# Tuning a minibinder against a Vagococcus ADP-ribosyltransferase domain protein

An arginine projects from a helix of the target, an ADP ribosyltransferase domain-containing protein from Vagococcus carniphilus, toward the strands of an 89-residue minibinder. All structures and binding effects described here are computed, not measured.

Target sequence: MEKYKQFKSVEEGREWGDRLYSNWSNKIKNKKYILFKICKKIDKKRDYDSPKDIINQYLGERYQHINSYLRFGKKDKNINVKYLAKIMSRQIANAPKLNENIIFYRYLDCNTLKNIETCRKDKPFIDKGFMSTSLTNIRSKPNEDNTCLLKIFADKGSQGAYTHLMGTETSPGNYEHYYEQEFTFQKGSKLYPLGKIYEIKITTPSDDDFTISVLDCHLTNR

Starting binder, the first running best: MKKKNVVYIIEIKIEGEKYDFYFNENGEPGIISEDDEEIVKFILSVVKEAKKRGIKSPEELKELLEKEFPKRFPEIKNYKIDVEILDLD

The predicted pose of the binder on its target:
């Protein structure tokens, strides 16, 4: 089994992400775009001027619409999710590929975790959507719907981007985006289980203990 | 009142750097980068010529781009051009 890097701190992960992906994010942020008159055909509630806006809206509310379309074919009469998904996918494809083998973390529903566990080597679990992950599991805790943890072993050369850099960091006292450290894998990634579901204990800063189910998996998308 | 609702996507890869350009069915640009002015001028001129010739297929547009790119940029040896159409309906 090849070695996989596990970031030991939020700062280590951030330094890695900034170093590898800052040029990618700066090119997107600094490009000047001509407004497309068809933007109202794309999303009736939001204006999009550039791929920057699409990535930012994915990090906010539109990930639900985009991924529901990709995973389940769910269309939206007010939002052209097909266009949003296409542009999102192209921006991720233009990002630097992973430069080394790295471990990522994703909370998800436990039924999906069990479905991944049962996949065979010749028939992996395919996530048709974009897979949002975190560089570390340091400040994570389960939310109400995503109480299981996927520990993702991603190979050098994998398609993804440190999309954290495209988020909004406008409040000096708000550290939520600093600790989320979102890394988004290209749509259509394949997951291979690396064993059985196991349990770990997580102690929060308030000393609450949580037991969560974890599955190690190998990701490929190249 | 039926309009074709498509986006043409032109991707040019030069020396490992990728450039994406988006146009509607009327050849009007949707996404243009200022930091590559000469490539932008080239793309706009070819799209204008394609519209003048009535070119509508991504294959024909790609052929025109591949014919004209080395004339405009003879110094660039390593490039790849791809054209795709996305139906928004």
């Amino acid at each position: 089994m090849e070695k996989y890097k596990q970031f030991k701190s939020v700062e280590e992960g951030r330094e890695w992400g900034d170093r590898l992906y800052s040029n990618w994010s700066n090119k997107i942020k600094n490009k000047k775009y001509i407004l497309f008159k068809i933007c109202k055909k794309i999303d009736k509630k939001r204006d999009y001027d550039s791929p920057k806006d699409i990535i930012n809206q994915y990090l906010g509310e539109r990930y639900q619409h985009i991924n529901s379309y990709l995973r389940f074919g769910k269309k939206d009469k007010n939002i052209n999710v097909k266009y949003l998904a296409k542009i999102m996918s192209r921006q991720i494809a233009n990002a630097p590929k992973l430069n080394e083998n790295i471990i990522f973390y994703r909370y998800l529903d436990c039924n999906t975790l069990k479905n991944i566990e049962t996949c065979r080597k010749d028939k992996p679990f395919i996530d048709k959507g974009f897979m949002s992950t975190s560089l570390t599991n340091i400040r994570s805790k389960p939310n109400e719907d995503n109480t299981c943890l996927l520990k993702i072993f991603a190979d050098k050369g994998s398609q993804g981007a440190y999309t954290h850099l495209m988020g909004t960091e406008t409040s000096p006292g708000n550290y939520e985006h600093y600790y989320e450290q979102e890394f988004t894998f290209q749509k259509g990634s394949k997951l291979y289980p690396l064993g059985k579901i196991y349990e770990i204990k997580i102690t929060t800063p308030s000393d609450d203990d949580f037991t969560i189910s974890v599955l190690d998996c190998h990701l490929t998308n190249r | 009142m039926k309009k074709k609702n498509v986006v043409y996507i032109i991707e040019i890869k030069i020396e490992g750097e990728k450039y994406d350009f988006y146009f509607n069915e009327n050849g009007e640009p949707g996404i243009i980068s200022e930091d590559d002015e000469e490539i932008v001028k080239f793309i706009l001129s070819v799209v204008k010529e394609a519209k003048k010739r009535g070119i509508k297929s991504p294959e024909e547009l790609k052929e025109l781009l591949e014919k004209e790119f080395p004339k405009r940029f003879p110094e660039i040896k390593n490039y790849k051009i791809d054209v795709e159409i996305l139906d928004l309906d």

That arginine is the target's Arg90. Every substitution below is in the binder.

## Design 1: Asp20 to Phe, Phe23 to Arg, Leu86 to Ile

If these were the only differences from the running best, would binding remain the same?

Prediction: No, it would decrease. No reliable pose emerges, so explanations are tentative. Phenylalanine cannot replace Asp20's salt bridge to target Arg90, and branched isoleucine may fit target Lys82, Tyr83 and Lys86 differently from Leu86. Phe23 only grazed the target.

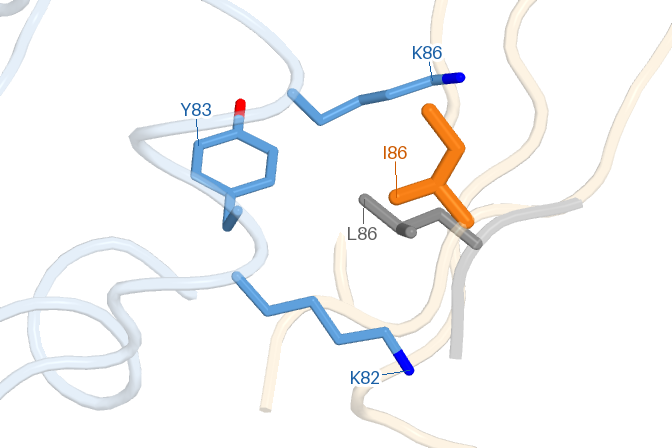
Leu86 to Ile, overlaid on the earlier pose near target Lys82, Tyr83 and Lys86, with the old side chain gray, the new orange and target residues blue. These views use one predicted model apiece and draw its polar contacts as dashes; the description keeps to bonds found in a majority of the models.

## Design 2: Val7 to Trp, Asp20 to Glu, Pro29 to Met, Gly30 to Arg

Do these substitutions help or hurt?

Prediction: They hurt, leaving the pose uncertain. Binder Val7, Pro29 and Gly30 all brushed target Phe36, so larger residues may crowd that area. Glu20 keeps the charge that suits target Arg90.

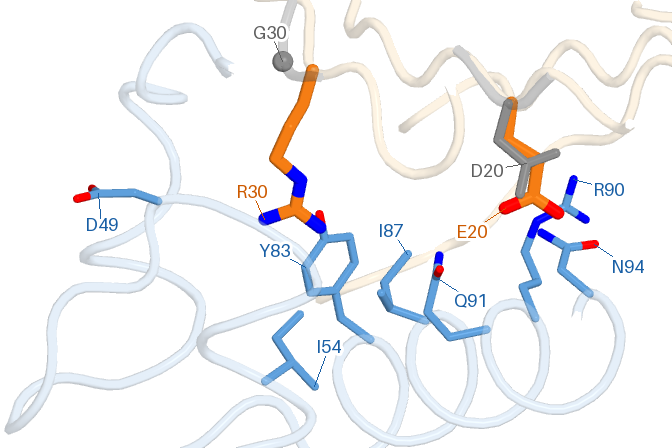
Gly30 to Arg and Asp20 to Glu, overlaid on the earlier pose near target Asp49, Tyr83, Arg90 and Asn94.

## Design 3: Phe23 to Tyr, Glu28 to Lys, Glu84 to Arg

Would this be considered an affinity-maturing change?

Prediction: No, it erodes modelled affinity, and placement is unreliable. Binder Glu84 formed salt bridges with target Lys86 and Arg90, which would probably repel an arginine. Phe23 and Glu28 made only glancing contact with target Phe36.

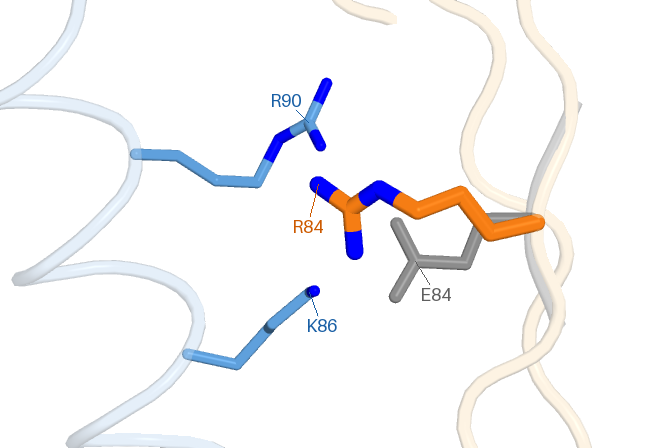
Glu84 to Arg, overlaid on the earlier pose beside target Lys86 and Arg90.

## Design 4: Asn5 to Tyr, Asn24 to Phe, Glu84 to Met, Asp87 to Trp

After these substitutions, how well does this binder bind?

Prediction: Probably less well than before, with no dependable pose. Neutral Met84 cannot form salt bridges with target Lys86 and Arg90. Added bulk may also disturb Asn24's former seat against target Phe36, or position 87's backbone hydrogen bond to target Lys82.

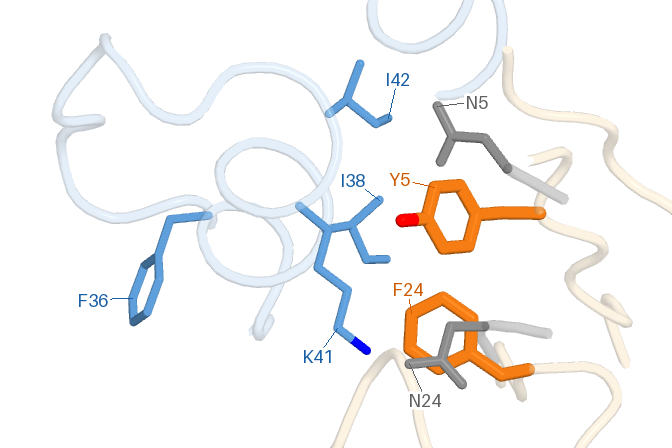
Asn24 to Phe and Asn5 to Tyr, with target Phe36, Ile38, Lys41 and Ile42.

## Design 5: Glu11 to Asp, Glu34 to Asp, Leu88 to Met

Should these go into the affinity-maturation round?

Prediction: No; they seem to undermine binding, and the pose is doubtful. Binder Glu11 paired with target Arg90, Glu34 with target Lys32, and Leu88 rested on target Asn80 and Tyr83. Each substitution is conservative, and these contacts do not reveal which matters.

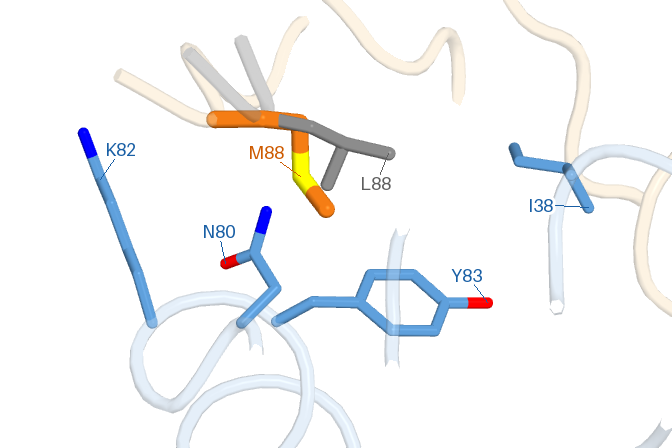
Leu88 to Met, with target Ile38, Asn80, Lys82 and Tyr83.

## Design 6: Glu11 to Asp, Asp20 to Glu, Lys48 to Glu

Do these make the binder a weaker binder of the target?

Prediction: No, a stronger one. Binder Asp11 and Glu20 keep their salt bridges to target Arg90, and the longer Glu20 also hydrogen-bonds to target Asn94. Binder Gly30 gains a backbone bond to target Leu35, although some packing elsewhere is lost. Glu48 makes no lasting contact.

Asp11 and Glu20 each appeared in a losing design, so accompanying substitutions evidently matter. This becomes the running best.

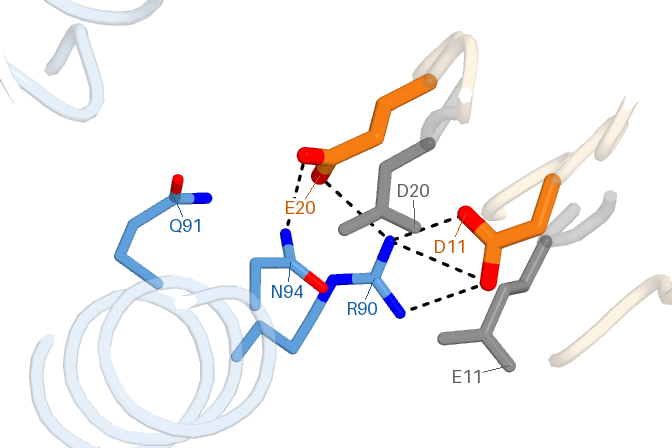
Asp20 to Glu and Glu11 to Asp, with target Arg90, Gln91 and Asn94.

## Design 7: Asp11 to Glu, Glu84 to Arg, Leu86 to Gly

If these were the only differences from the running best, would binding remain the same?

Prediction: No, it would decrease sharply, with no trustworthy pose. Binder Arg84 again replaces an acid that paired with target Lys86. Glycine removes the side chain that covered target Tyr83 and Lys86 and may loosen its strand. Glu11 merely restores the starting residue.

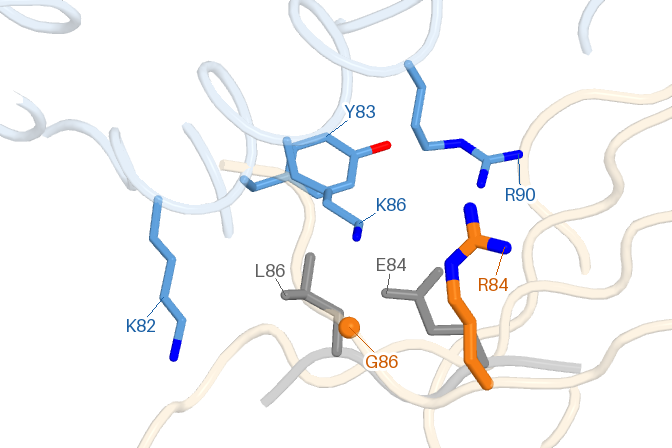
Leu86 to Gly and Glu84 to Arg, overlaid on the earlier pose near target Lys82, Tyr83, Lys86 and Arg90.

## Design 8: Val7 to Ile, Glu25 to Gln, Ile31 to Met

Do these substitutions help or hurt?

Prediction: They help. Binder Ile7 reaches target Tyr48, Met31 keeps isoleucine's packing against target Tyr33, Leu35 and Pro51, and Gln25 makes no stable contact.

The backbone pairing shifts: binder Gly30 now bonds to target Phe36 instead of Leu35, and binder Ile32 takes over the bond to target Ile34. Flexible methionine may permit this, though it is not tested alone. Despite binder Glu17 losing its salt bridge to target Lys27, this becomes the running best.

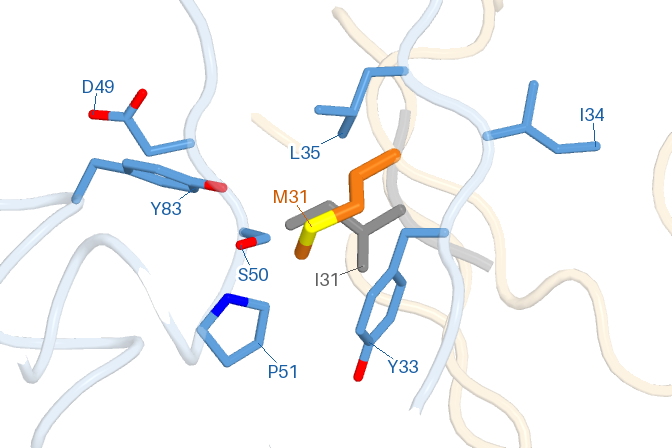
Ile31 to Met, with target Tyr33, Ile34, Leu35 and Pro51.

## Design 9: Glu34 to Val, Asp36 to Asn, Ile85 to Val

Would this be considered an affinity-maturing change?

Prediction: No, modelled affinity stays about flat. Binder Val34 retains glutamate's contacts with target Lys32 and Ile34 and adds packing on target Tyr33, to no clear benefit. Positions 36 and 85 remain out of steady contact. The running best stands.

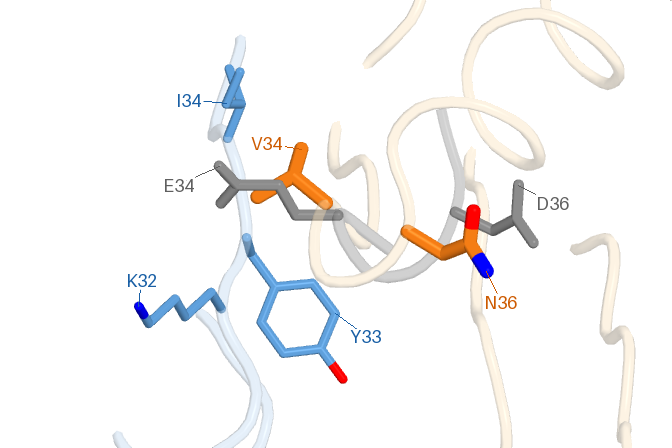
Glu34 to Val and Asp36 to Asn, with target Lys32, Tyr33 and Ile34.

## Design 10: Tyr22 to Phe, Gly30 to Pro, Met31 to Ile

After these substitutions, how well does this binder bind?

Prediction: Probably far less well than before, and its placement is uncertain. Phe22 lacks the hydroxyl for tyrosine's hydrogen bond to target Arg90. Proline has no backbone NH and may break position 30's pairing with target Phe36. Ile31, tolerated earlier, is a less obvious suspect.

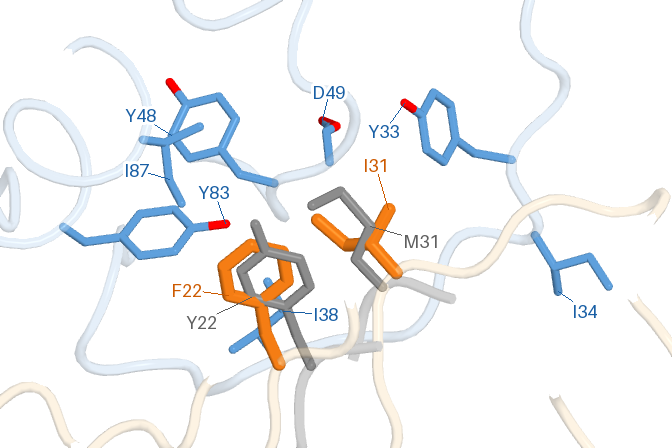
Met31 to Ile and Tyr22 to Phe, with target Tyr33, Ile34, Tyr83 and Ile87.

## Design 11: Lys13 to Glu, Gly30 to Thr, Ser33 to Glu, Glu34 to Val

Should these go into the affinity-maturation round?

Prediction: Yes; they seem to boost binding. Binder Thr30, a good strand former, keeps the backbone bond to target Phe36 and adds packing on target Cys39. Where serine hardly made contact, Glu33 lies against target Tyr33 and forms a salt bridge with target Lys31, displacing binder Asp35 from that role.

Val34 again reaches target Tyr33, Glu13 has no steady partner, and binder Glu17 regains target Lys27. Credit belongs to the set, which becomes the running best.

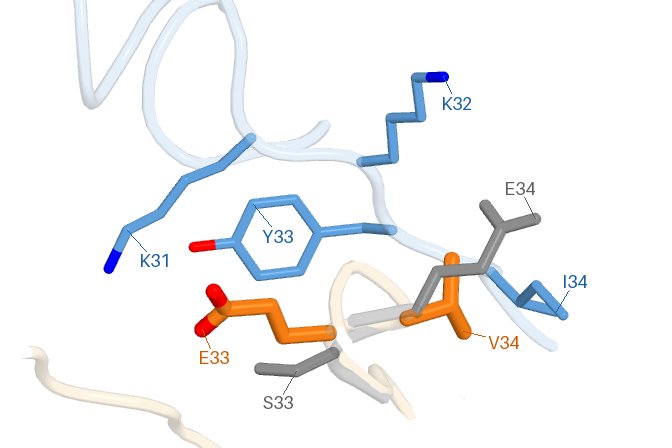
Glu34 to Val and Ser33 to Glu, with target Lys31, Lys32, Tyr33 and Ile34.

## Design 12: Asp35 to Met, Leu88 to Pro, Asp89 to Ser

Do these make the binder a weaker binder of the target?

Prediction: Yes, much weaker. All the substituted positions disengage. Binder Asp35 had touched target Lys31 and hydrogen-bonded to the backbone of target Lys32, Leu88 had rested on target Tyr83, and Asp89's backbone had bonded to target Lys82. Contacts with target Lys27 and Asn94 also vanish, suggesting a wider disturbance.

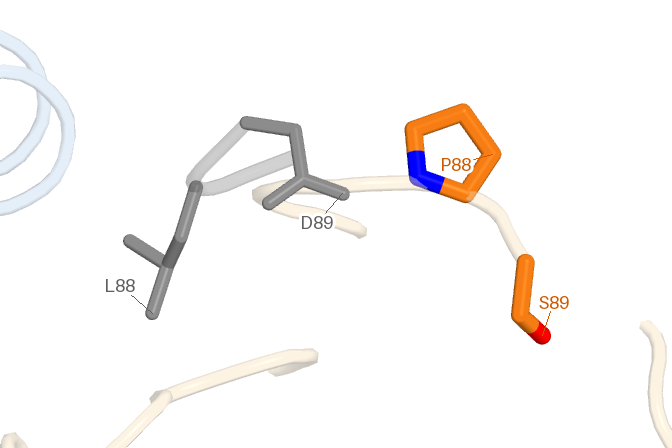
Leu88 to Pro and Asp89 to Ser, with the old binder overlaid on the new pose and no target residue close enough to draw.

## Design 13: Lys18 to Arg, Glu28 to Gln, Asp35 to Trp, Asp87 to Glu

If these were the only differences from the running best, would binding remain the same?

Prediction: No, it would decrease. Binder Arg18 keeps the hydrogen bonds to target Lys31 and Asn94, and Glu87 the one to target Lys82. However, Gln28 loosens against target Ile38, and Trp35, like methionine, loses aspartate's contacts. That loop position may need a small hydrogen-bond acceptor.

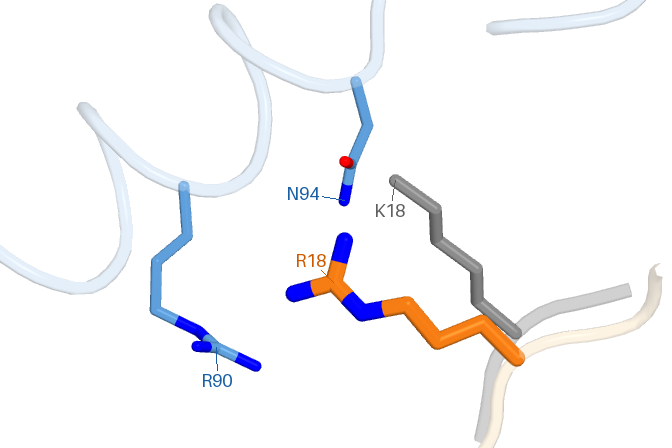
Lys18 to Arg, with target Arg90 and Asn94.

## Design 14: Tyr22 to Trp, Met31 to Tyr, Glu84 to Asp

Do these substitutions help or hurt?

Prediction: They hurt badly, and no convincing pose remains. Binder Trp22 drops the hydroxyl suited to target Arg90, and rigid Tyr31 may not fit among target Tyr33, Leu35 and Pro51. Asp84 keeps its charge but may fall short of target Lys86 and Arg90.

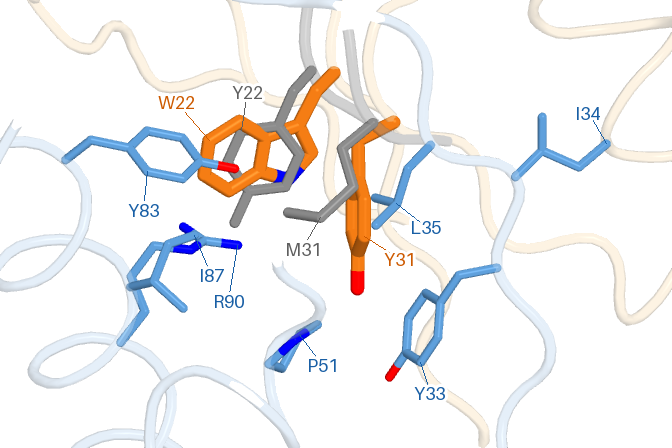
Met31 to Tyr and Tyr22 to Trp, with target Tyr33, Leu35, Pro51, Ile87 and Arg90.

## Design 15: Asp36 to Asn, Glu59 to Lys, Ile85 to Val

Would this be considered an affinity-maturing change?

Prediction: Yes, it matures modelled affinity. None of these positions steadily touches the target, before or after. Binder Thr30 gains packing on target Ile38, but contacts hardly explain the gain. Asn36 and Val85 also appeared in the neutral design 9, on a different background, so Lys59 cannot be singled out. All are kept.

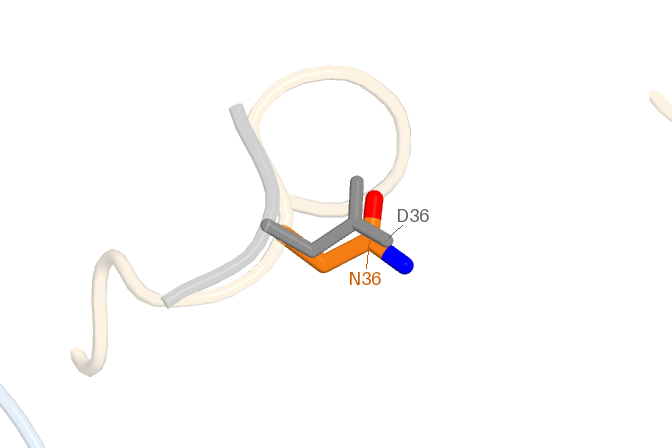
Asp36 to Asn, with no target residue close enough to draw.

## What this target wants

Design 15 is the best overall, combining the substitutions of designs 6, 8, 11 and 15. It has a confidently modelled interface and is predicted to bind far better than the start.

Final sequence: MKKKNVIYIIDIEIEGEKYEFYFNQNGEPTMIEVDNEEIVKFILSVVEEAKKRGIKSPKELKELLEKEFPKRFPEIKNYKIDVEVLDLD

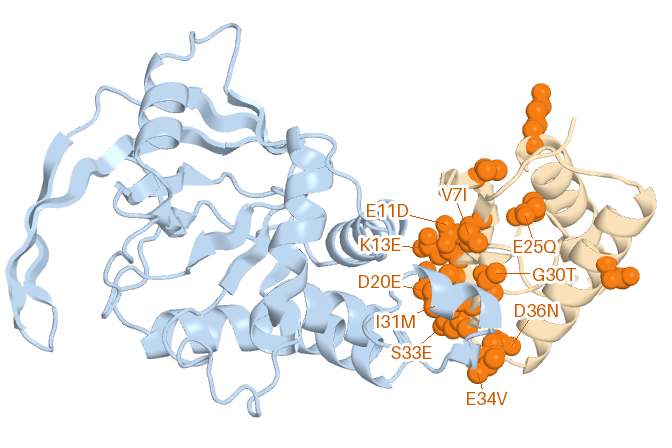
The final complex, with the target pale blue, the binder pale orange and side chains that differ from the start as orange spheres.

The predictions favor acids facing the target's positive charges: binder Asp11, Glu20 and Glu84 around target Arg90, with Glu84 also reaching Lys86, and binder Glu17 and Glu33 at target Lys27 and Lys31. Binder Tyr22 supplies a ring for target Ile87 and a hydroxyl for Arg90.

They also favor backbone pairing between binder positions 30 to 34 and target residues 32 to 36, with compact Thr30, flexible hydrophobic Met31 and a small acceptor, Asp35, just beyond. Binder Ile9, Leu86 and Leu88 provide aliphatic cover for the target helix bearing Tyr83 and Lys86.

Although no substitution is tested alone, the predictions argue against losing the acid at binder position 20, replacing Glu84 or Tyr22, putting proline at 30 or 88, stripping the side chain from 86, and placing large residues at 30 or 35 or an aromatic ring at 31.